User: The target is cellulose synthase from Gammaproteobacteria, possibly a single domain of it.

Target sequence: MSNSFGSHLAYFSEQQCGRQWRAFLGALAEELAEQMSDDEIQSFMYVLGRRMGESVQPAEASTLEEMEAAANAIWADWNWGLVRFKDVQTSLEIIHDCAPFRAAFGAAGISWSGALLEGIYSRWFEAFGAGDDLVLRQIEIEEGEVDSYRYRLAHRSLFG

Starting minibinder: SEAEAEDERDMKQLFKYDLKLMFLRKAVDYHRAEGDKENEARVAAEFRYWKKKHDKLERKILRDRARNAN

The two are predicted to dock like this:
């Protein structure tokens, strides 16, 4: 049985990409794929994400709950979905739902658009005192989830 | 007030230390379970360093709050 909840999330995330930008962003994604490898585009998007995370930062927080709420205030303002922080045994998982990247970049962006949020979250957690001791990396999402992106934040020694 | 503003700044700094300690604790436990004595010792030393900073700030916050309660 297909995941109908995932289909509804995909519909909502498509509605978050404004019509005035769709043709441009779609063409940009196609041109990037023509000019660069996936690895190069991922690196470019990561750097772009760090730049965005530097220019717009969530309100300072005194708890993880406050930090989550501050990030969600930005996402709500941008219509870029929502985020949950999940505390697990070895790490913090950052789960971002309803990002409009598939609508914006099309199929060409599936393999690399998650690097954008990787850069944003990396910069934000760096600002909250994570520094260079912690590493944030994109991880696989659950099968059937669409427009969802998942990241793991942990001490650098867990990544070798 | 100035006292309230300083308390807010201190609590935000304490959170930054709490975040570091949370991930360092997780890493120590991971390396211990894996039998990686070298990384366990290295991360445990990092934990002790930041724990000292955390505890010093925590004592300052408590001291300041006691003074300001009068």
């Amino acid at each position: 049985m297909s995941n109908s909840f995932g289909s509804h999330l995909a519909y909502f995330s498509e509605q978050q990409c404004g019509r005035q930008w769709r043709a441009f962003l779609g063409a940009l994604a196609e041109e990037l794929a023509e000019q660069m490898s996936d690895d190069e585009i991922q690196s470019f998007m990561y750097v772009l994400g760090r730049r965005m995370g530097e220019s717009v930062q969530p309100a300072e927080a005194s708890t993880l709950e406050e930090m989550e709420a501050a990030a969600n205030a930005i996402w709500a303002d941008w219509n870029w979905g929502l985020v949950r922080f999940k505390d697990v045994q070895t790490s913090l998982e950052i789960i971002h739902d309803c990002a409009p990247f598939r609508a914006a970049f099309g199929a060409a962006g599936i393999s690399w658009s998650g690097a954008l949020l990787e850069g944003i979250y990396s910069r934000w957690f760096e600002a909250f005192g994570a520094g260079d001791d912690l590493v944030l990396r994109q991880i696989e999402i659950e099968e059937g989830e669409v427009d969802s992106y998942r990241y793991r934040l942990a001490h650098r020694s867990l990544f070798g | 007030s100035e006292a309230e503003a300083e308390d807010e700044r201190d609590m935000k700094q304490l959170f930054k230390y709490d975040l570091k300690l949370m991930f360092l604790r997780k890493a120590v436990d991971y390396h211990r379970a894996e039998g990686d004595k070298e990384n366990e010792a290295r991360v445990a030393a990092e934990f002790r360093y930041w724990k000292k900073k955390h505890d010093k700030l925590e004592r300052k916050i408590l001291r300041d709050r006691a003074r300001n309660a009068n």

Advisor: Every structure and binding outcome here is computed rather than measured.

User: Is the binder variant Lys16→His + Met22→Leu affinity-enhancing, affinity-reducing or neutral?

Advisor: Affinity-reducing, by prediction. Lys16 lies against target Phe128 and Gly129, whereas histidine trades Phe128 for Ala130. Leu22 only grazes target Leu64, which methionine packs against. Both replacements have less reach, and either could be responsible.

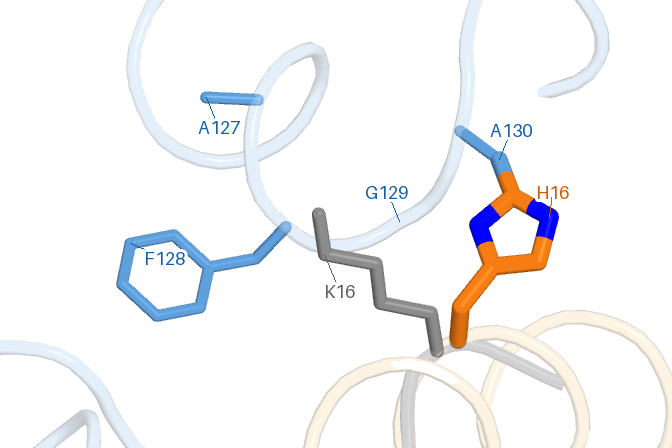
Lys16→His near target Phe128, Gly129 and Ala130, with the old side chain gray, the new one orange and target residues blue. Here and below, any dashes link polar atoms that lie close in one sampled model; the text follows the consensus of the predictions, so the two can differ.

User: Is Leu24→Arg + Lys26→Met worth synthesizing for tighter binding?

Advisor: Probably not; predicted binding looks unchanged, though the binder docks differently. Arg24 loses leucine's contact with target His155. Lys26 forms a salt bridge with target Asp87 and hydrogen bonds to the Val88 and Gln89 backbone. Uncharged Met26 instead lands on target Ala61 and Phe128, which may compensate.

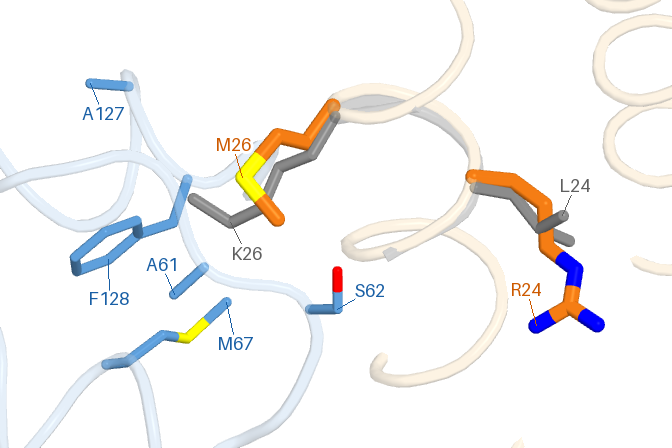
Leu24→Arg + Lys26→Met near target Ala61 and Phe128, with the old binder laid onto the new pose.

User: Which direction does binding move with Phe15→Tyr?

Advisor: Nowhere; the prediction stays flat. Phe15, on the binder's first helix, covers target Ala61 through Leu64 and Met67. Tyrosine keeps only Ser62, but binder Leu19 picks up target Phe128, perhaps offsetting the loss.

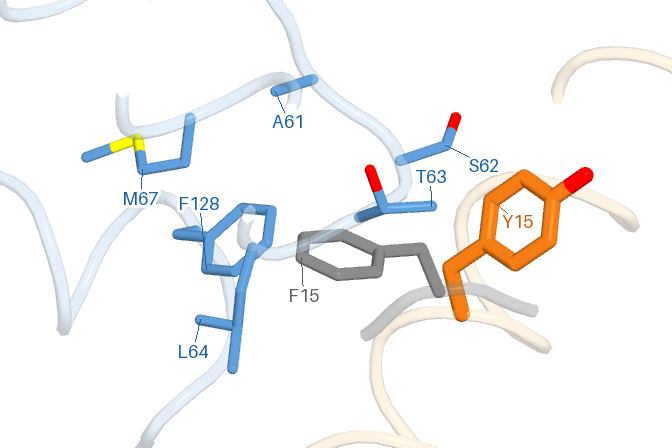
Phe15→Tyr beside target Ser62, Leu64 and Met67.

User: How would you classify Phe15→Val + Phe23→Ser?

Advisor: Strongly affinity-reducing in the prediction, with no reliable docking arrangement. Phe23 normally sits against a largely hydrophobic target patch including Leu92, Leu134 and Leu153, which small, polar serine probably cannot cover. Position 15 loses its ring too, so the blame cannot be separated.

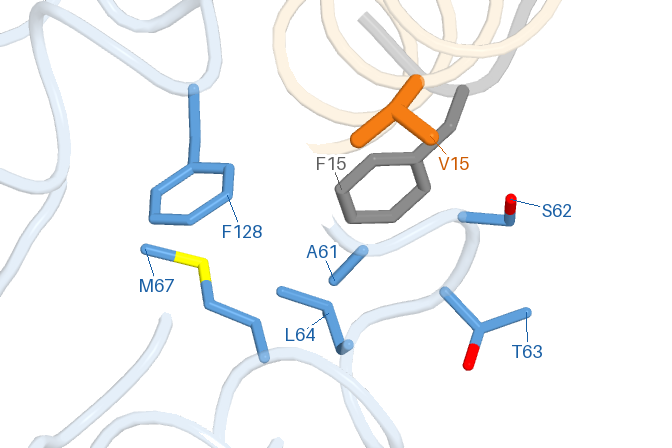
Phe15→Val with target Ala61, Leu64 and Met67.

User: Is Tyr30→Phe + Glu46→Asp worth making?

Advisor: Probably not; computed binding is about the same. Phe30 keeps tyrosine's contacts with target Thr90 and Leu158. On the second helix, the shorter Asp46 loses a hydrogen bond to target His155 and a salt bridge to Arg156, so these appear dispensable.

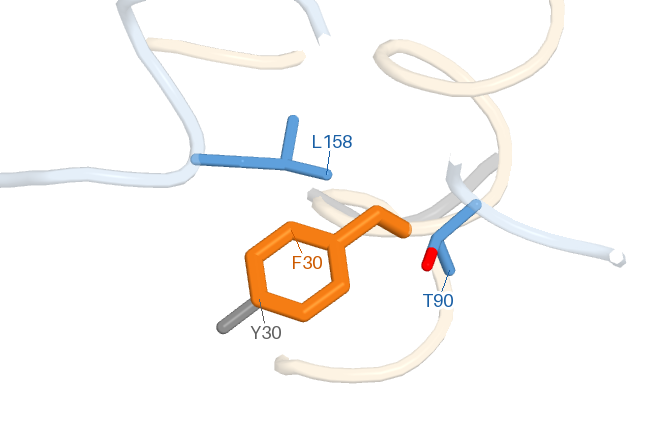
Tyr30→Phe beside target Thr90 and Leu158.

User: Which way does Phe15→Glu move binding?

Advisor: It stays level in the model. Of the ring's target partners, glutamate retains only Ser62, and binder Lys12 and Lys16 lose packing too. Binder Leu19 again gains target Phe128, but the contacts don't fully explain this tolerance.

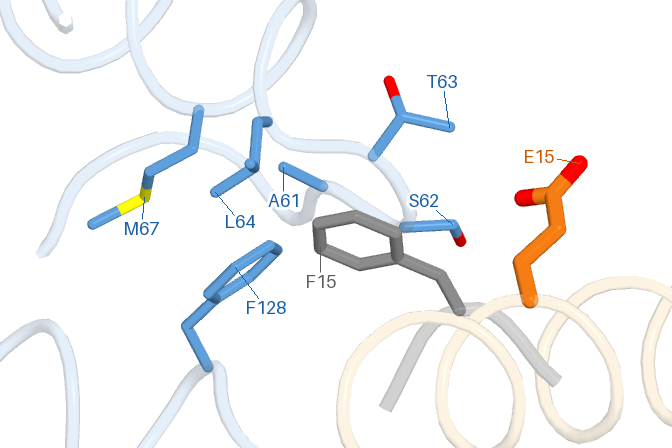
Phe15→Glu near target Ser62, Leu64 and Met67.

User: What class does Met22→Val + Val43→His fall into?

Advisor: Affinity-reducing, as modelled. The binder shifts, and position 22 moves from target Leu64 to Phe128, Gly129 and Ala130. Val43 skims target His155 and Ser157, while histidine finds no lasting partner. Either mutation could drive the shift.

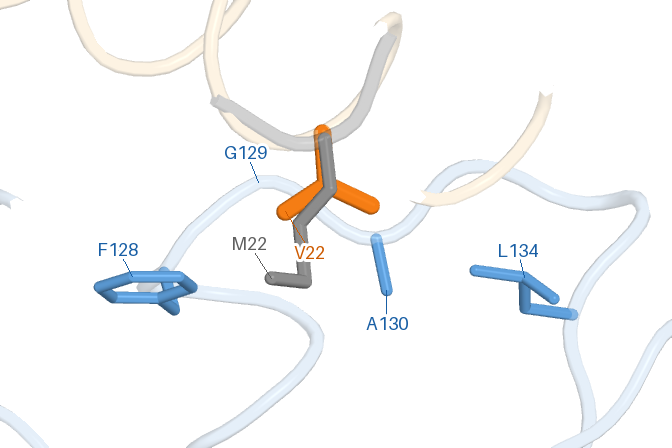
Met22→Val near target Phe128, Gly129 and Ala130, with the old binder laid onto the new pose.

User: Is Tyr30→Phe alone worth synthesizing?

Advisor: Probably not; no real change in binding is expected. The ring stays on target Leu158 while losing Thr90, suggesting that the hydroxyl adds little.

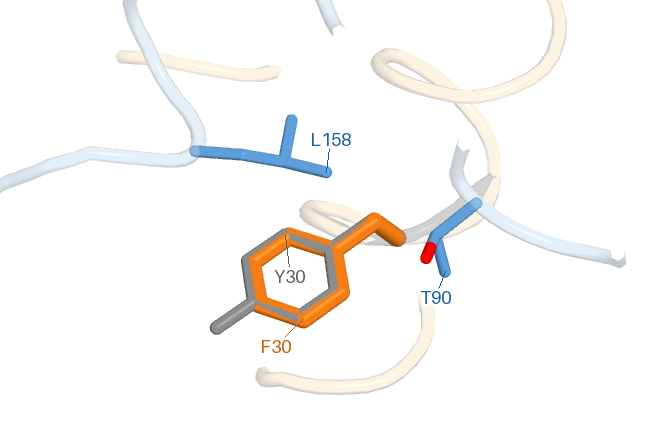
Tyr30→Phe alone, with target Thr90 and Leu158.

User: Where does binding go with Phe15→Asn?

Advisor: Nowhere, by prediction. Asparagine gives up the ring's broad packing but hydrogen-bonds to target Ser62, while binder Leu19 gains target Phe128 and Gly129. Position 15 seems to accept quite varied chemistry.

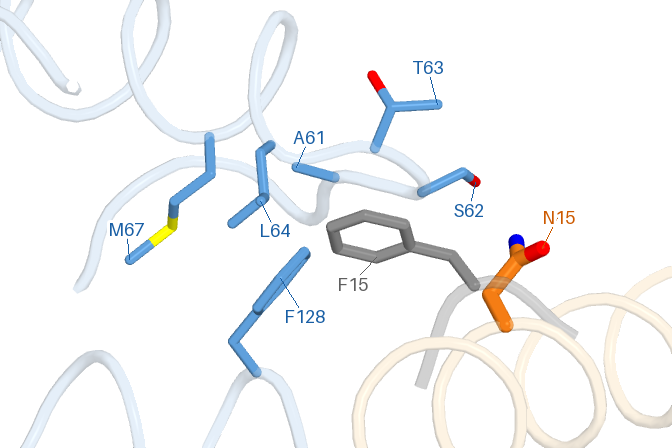
Phe15→Asn beside target Ser62, Leu64 and Phe128.

User: How does Ala27→Gly classify?

Advisor: As affinity-reducing, computationally. Alanine's methyl rests on target His155; glycine merely brushes Leu158. Binder Phe23 also loses target Ser91, and binder Leu24 loses His155. Glycine probably both leaves a gap and loosens the first helix.

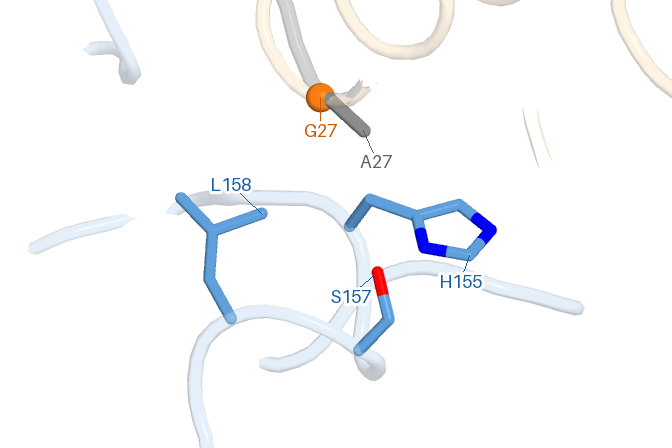
Ala27→Gly near target His155, Ser157 and Leu158.

User: Would Met22→Phe be worth making?

Advisor: Probably not; modelled binding holds steady. The ring preserves methionine's hydrophobic contact with target Leu64 and adds Asp87. That may balance the losses between binder Phe23 and target Ser91, and between binder Glu46 and target Arg156.

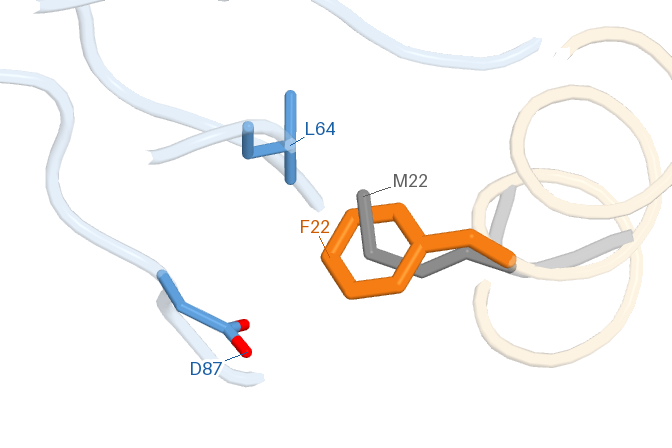
Met22→Phe beside target Leu64 and Asp87.

User: Which direction does Leu19→Glu take binding?

Advisor: Sharply downward, in the prediction. Leu19, midway along the first helix, packs against target Leu64. Glutamate hardly engages it or nearby Phe128, and binder Phe15 loses Leu64 as well. These greasy surroundings probably cannot repay the cost of stripping water from a carboxylate.

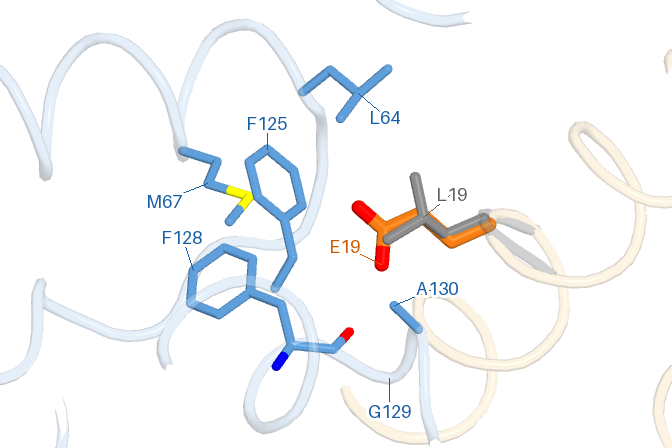
Leu19→Glu among target Leu64, Phe125 and Phe128.

User: Can you classify Leu19→Ala + Lys26→Phe?

Advisor: It is predicted to be strongly affinity-reducing, and no convincing complex emerges. Alanine lacks leucine's reach toward target Leu64, and phenylalanine cannot reproduce lysine's salt bridge to target Asp87 or its hydrogen bonds. The glutamate result makes position 19 a suspect, but neither mutation is tested alone.

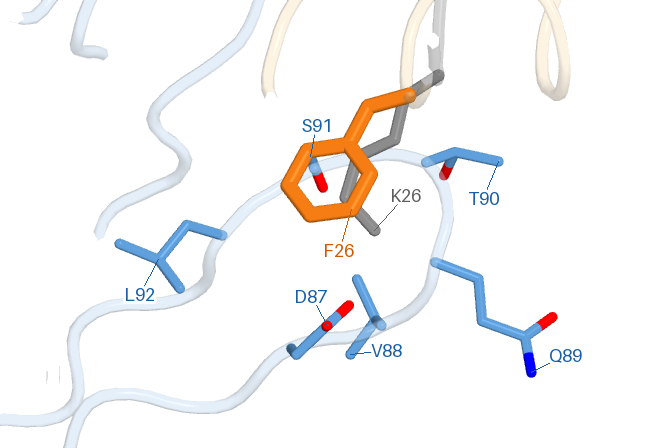
Lys26→Phe with target Asp87, Val88 and Gln89.

User: Is Lys12→Phe + Arg42→Glu worth synthesizing?

Advisor: Yes, likely worth it: predicted binding improves, and both mutations carry into the new running best. Phe12 gives up lysine's salt bridge with target Glu60 but packs against Glu60, Ala61 and Phe128. Binder Leu19 moves from target Leu64 to Phe125 and Phe128, and binder Met22 also leaves Leu64. Position 42 has no stable target contact before or after, so aromatic packing is the likelier cause, though no variant isolates it.

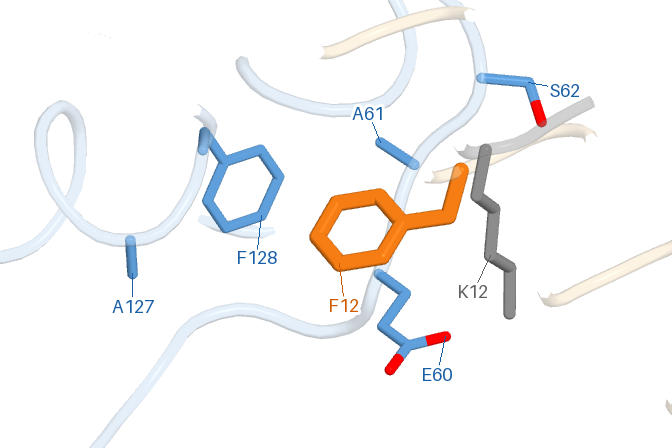
Lys12→Phe beside target Glu60, Ala61 and Phe128.

User: From that running best, which way does Phe23→Leu move binding?

Advisor: Upward, by prediction, so it joins the running best. Leucine keeps target Ser91, Leu134 and Leu153 while releasing Leu92 and Ala154. Binder Lys20 gains a salt bridge with target Asp132 and packs on Leu134, and binder Leu19 swaps target Phe128 for Ala130. A smaller side chain that is still hydrophobic may let the helix settle better.

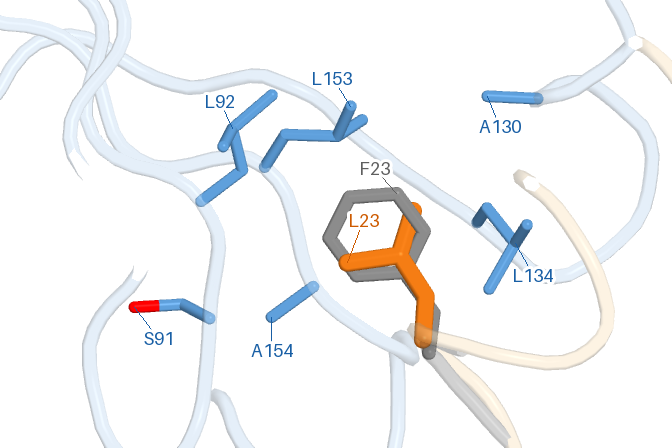
Phe23→Leu with target Ser91, Leu134 and Leu153.

User: How does Val43→Tyr classify against that design?

Advisor: Affinity-reducing, as computed, so it is dropped. Valine now packs on target His155, and tyrosine adds Ser157. However, binder His31 loses packing with target Ser157 and Leu158, and binder Lys20 with Leu134. The bulky ring may crowd out those contacts.

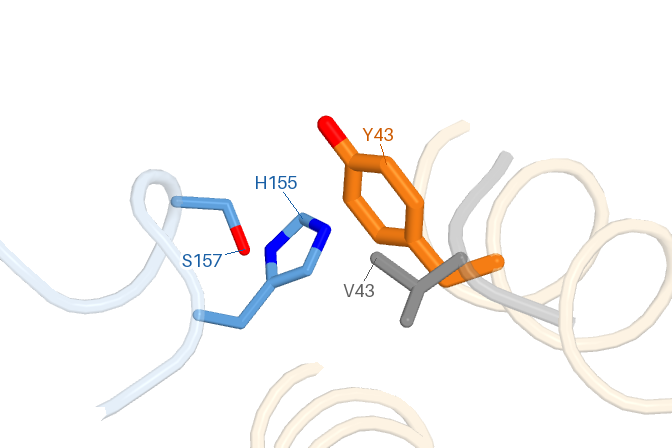
Val43→Tyr beside target His155 and Ser157.

User: Which design comes out best overall?

Advisor: The one carrying Lys12→Phe + Phe23→Leu + Arg42→Glu. It is predicted to bind far better than the start, with a confidently modelled interface.

Final sequence: SEAEAEDERDMFQLFKYDLKLMLLRKAVDYHRAEGDKENEAEVAAEFRYWKKKHDKLERKILRDRARNAN

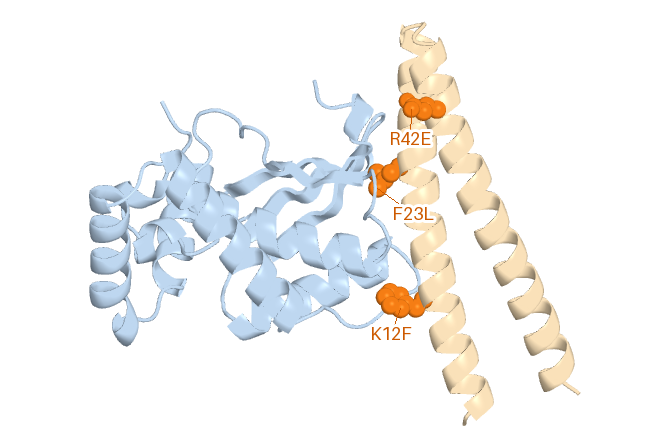
The whole final complex, with the target pale blue, the binder pale orange and the side chains that differ from the start as orange spheres.

User: What does this target want from a binder?

Advisor: The predictions favor a first helix with a hydrophobic core: leucine at binder position 19 by target Phe125, and leucine over phenylalanine at 23, against target Leu134 and Leu153. They also favor alanine over glycine at 27, against target His155, and probably an aromatic at 12, beside target Phe128.

Around that core, binder Lys20 and Lys26 pair with target Asp132 and Asp87, and binder His31 hydrogen-bonds to target Ser157, though none is tested alone. In the starting design, position 15 tolerates polar and charged residues, while 22 and 30 accept phenylalanine.

The predictions argue against an acid at 19, glycine at 27 and a bulky ring at 43. More tentatively, since the evidence comes from paired mutations, they discourage very small side chains at 19 or 23 and shorter ones at 22.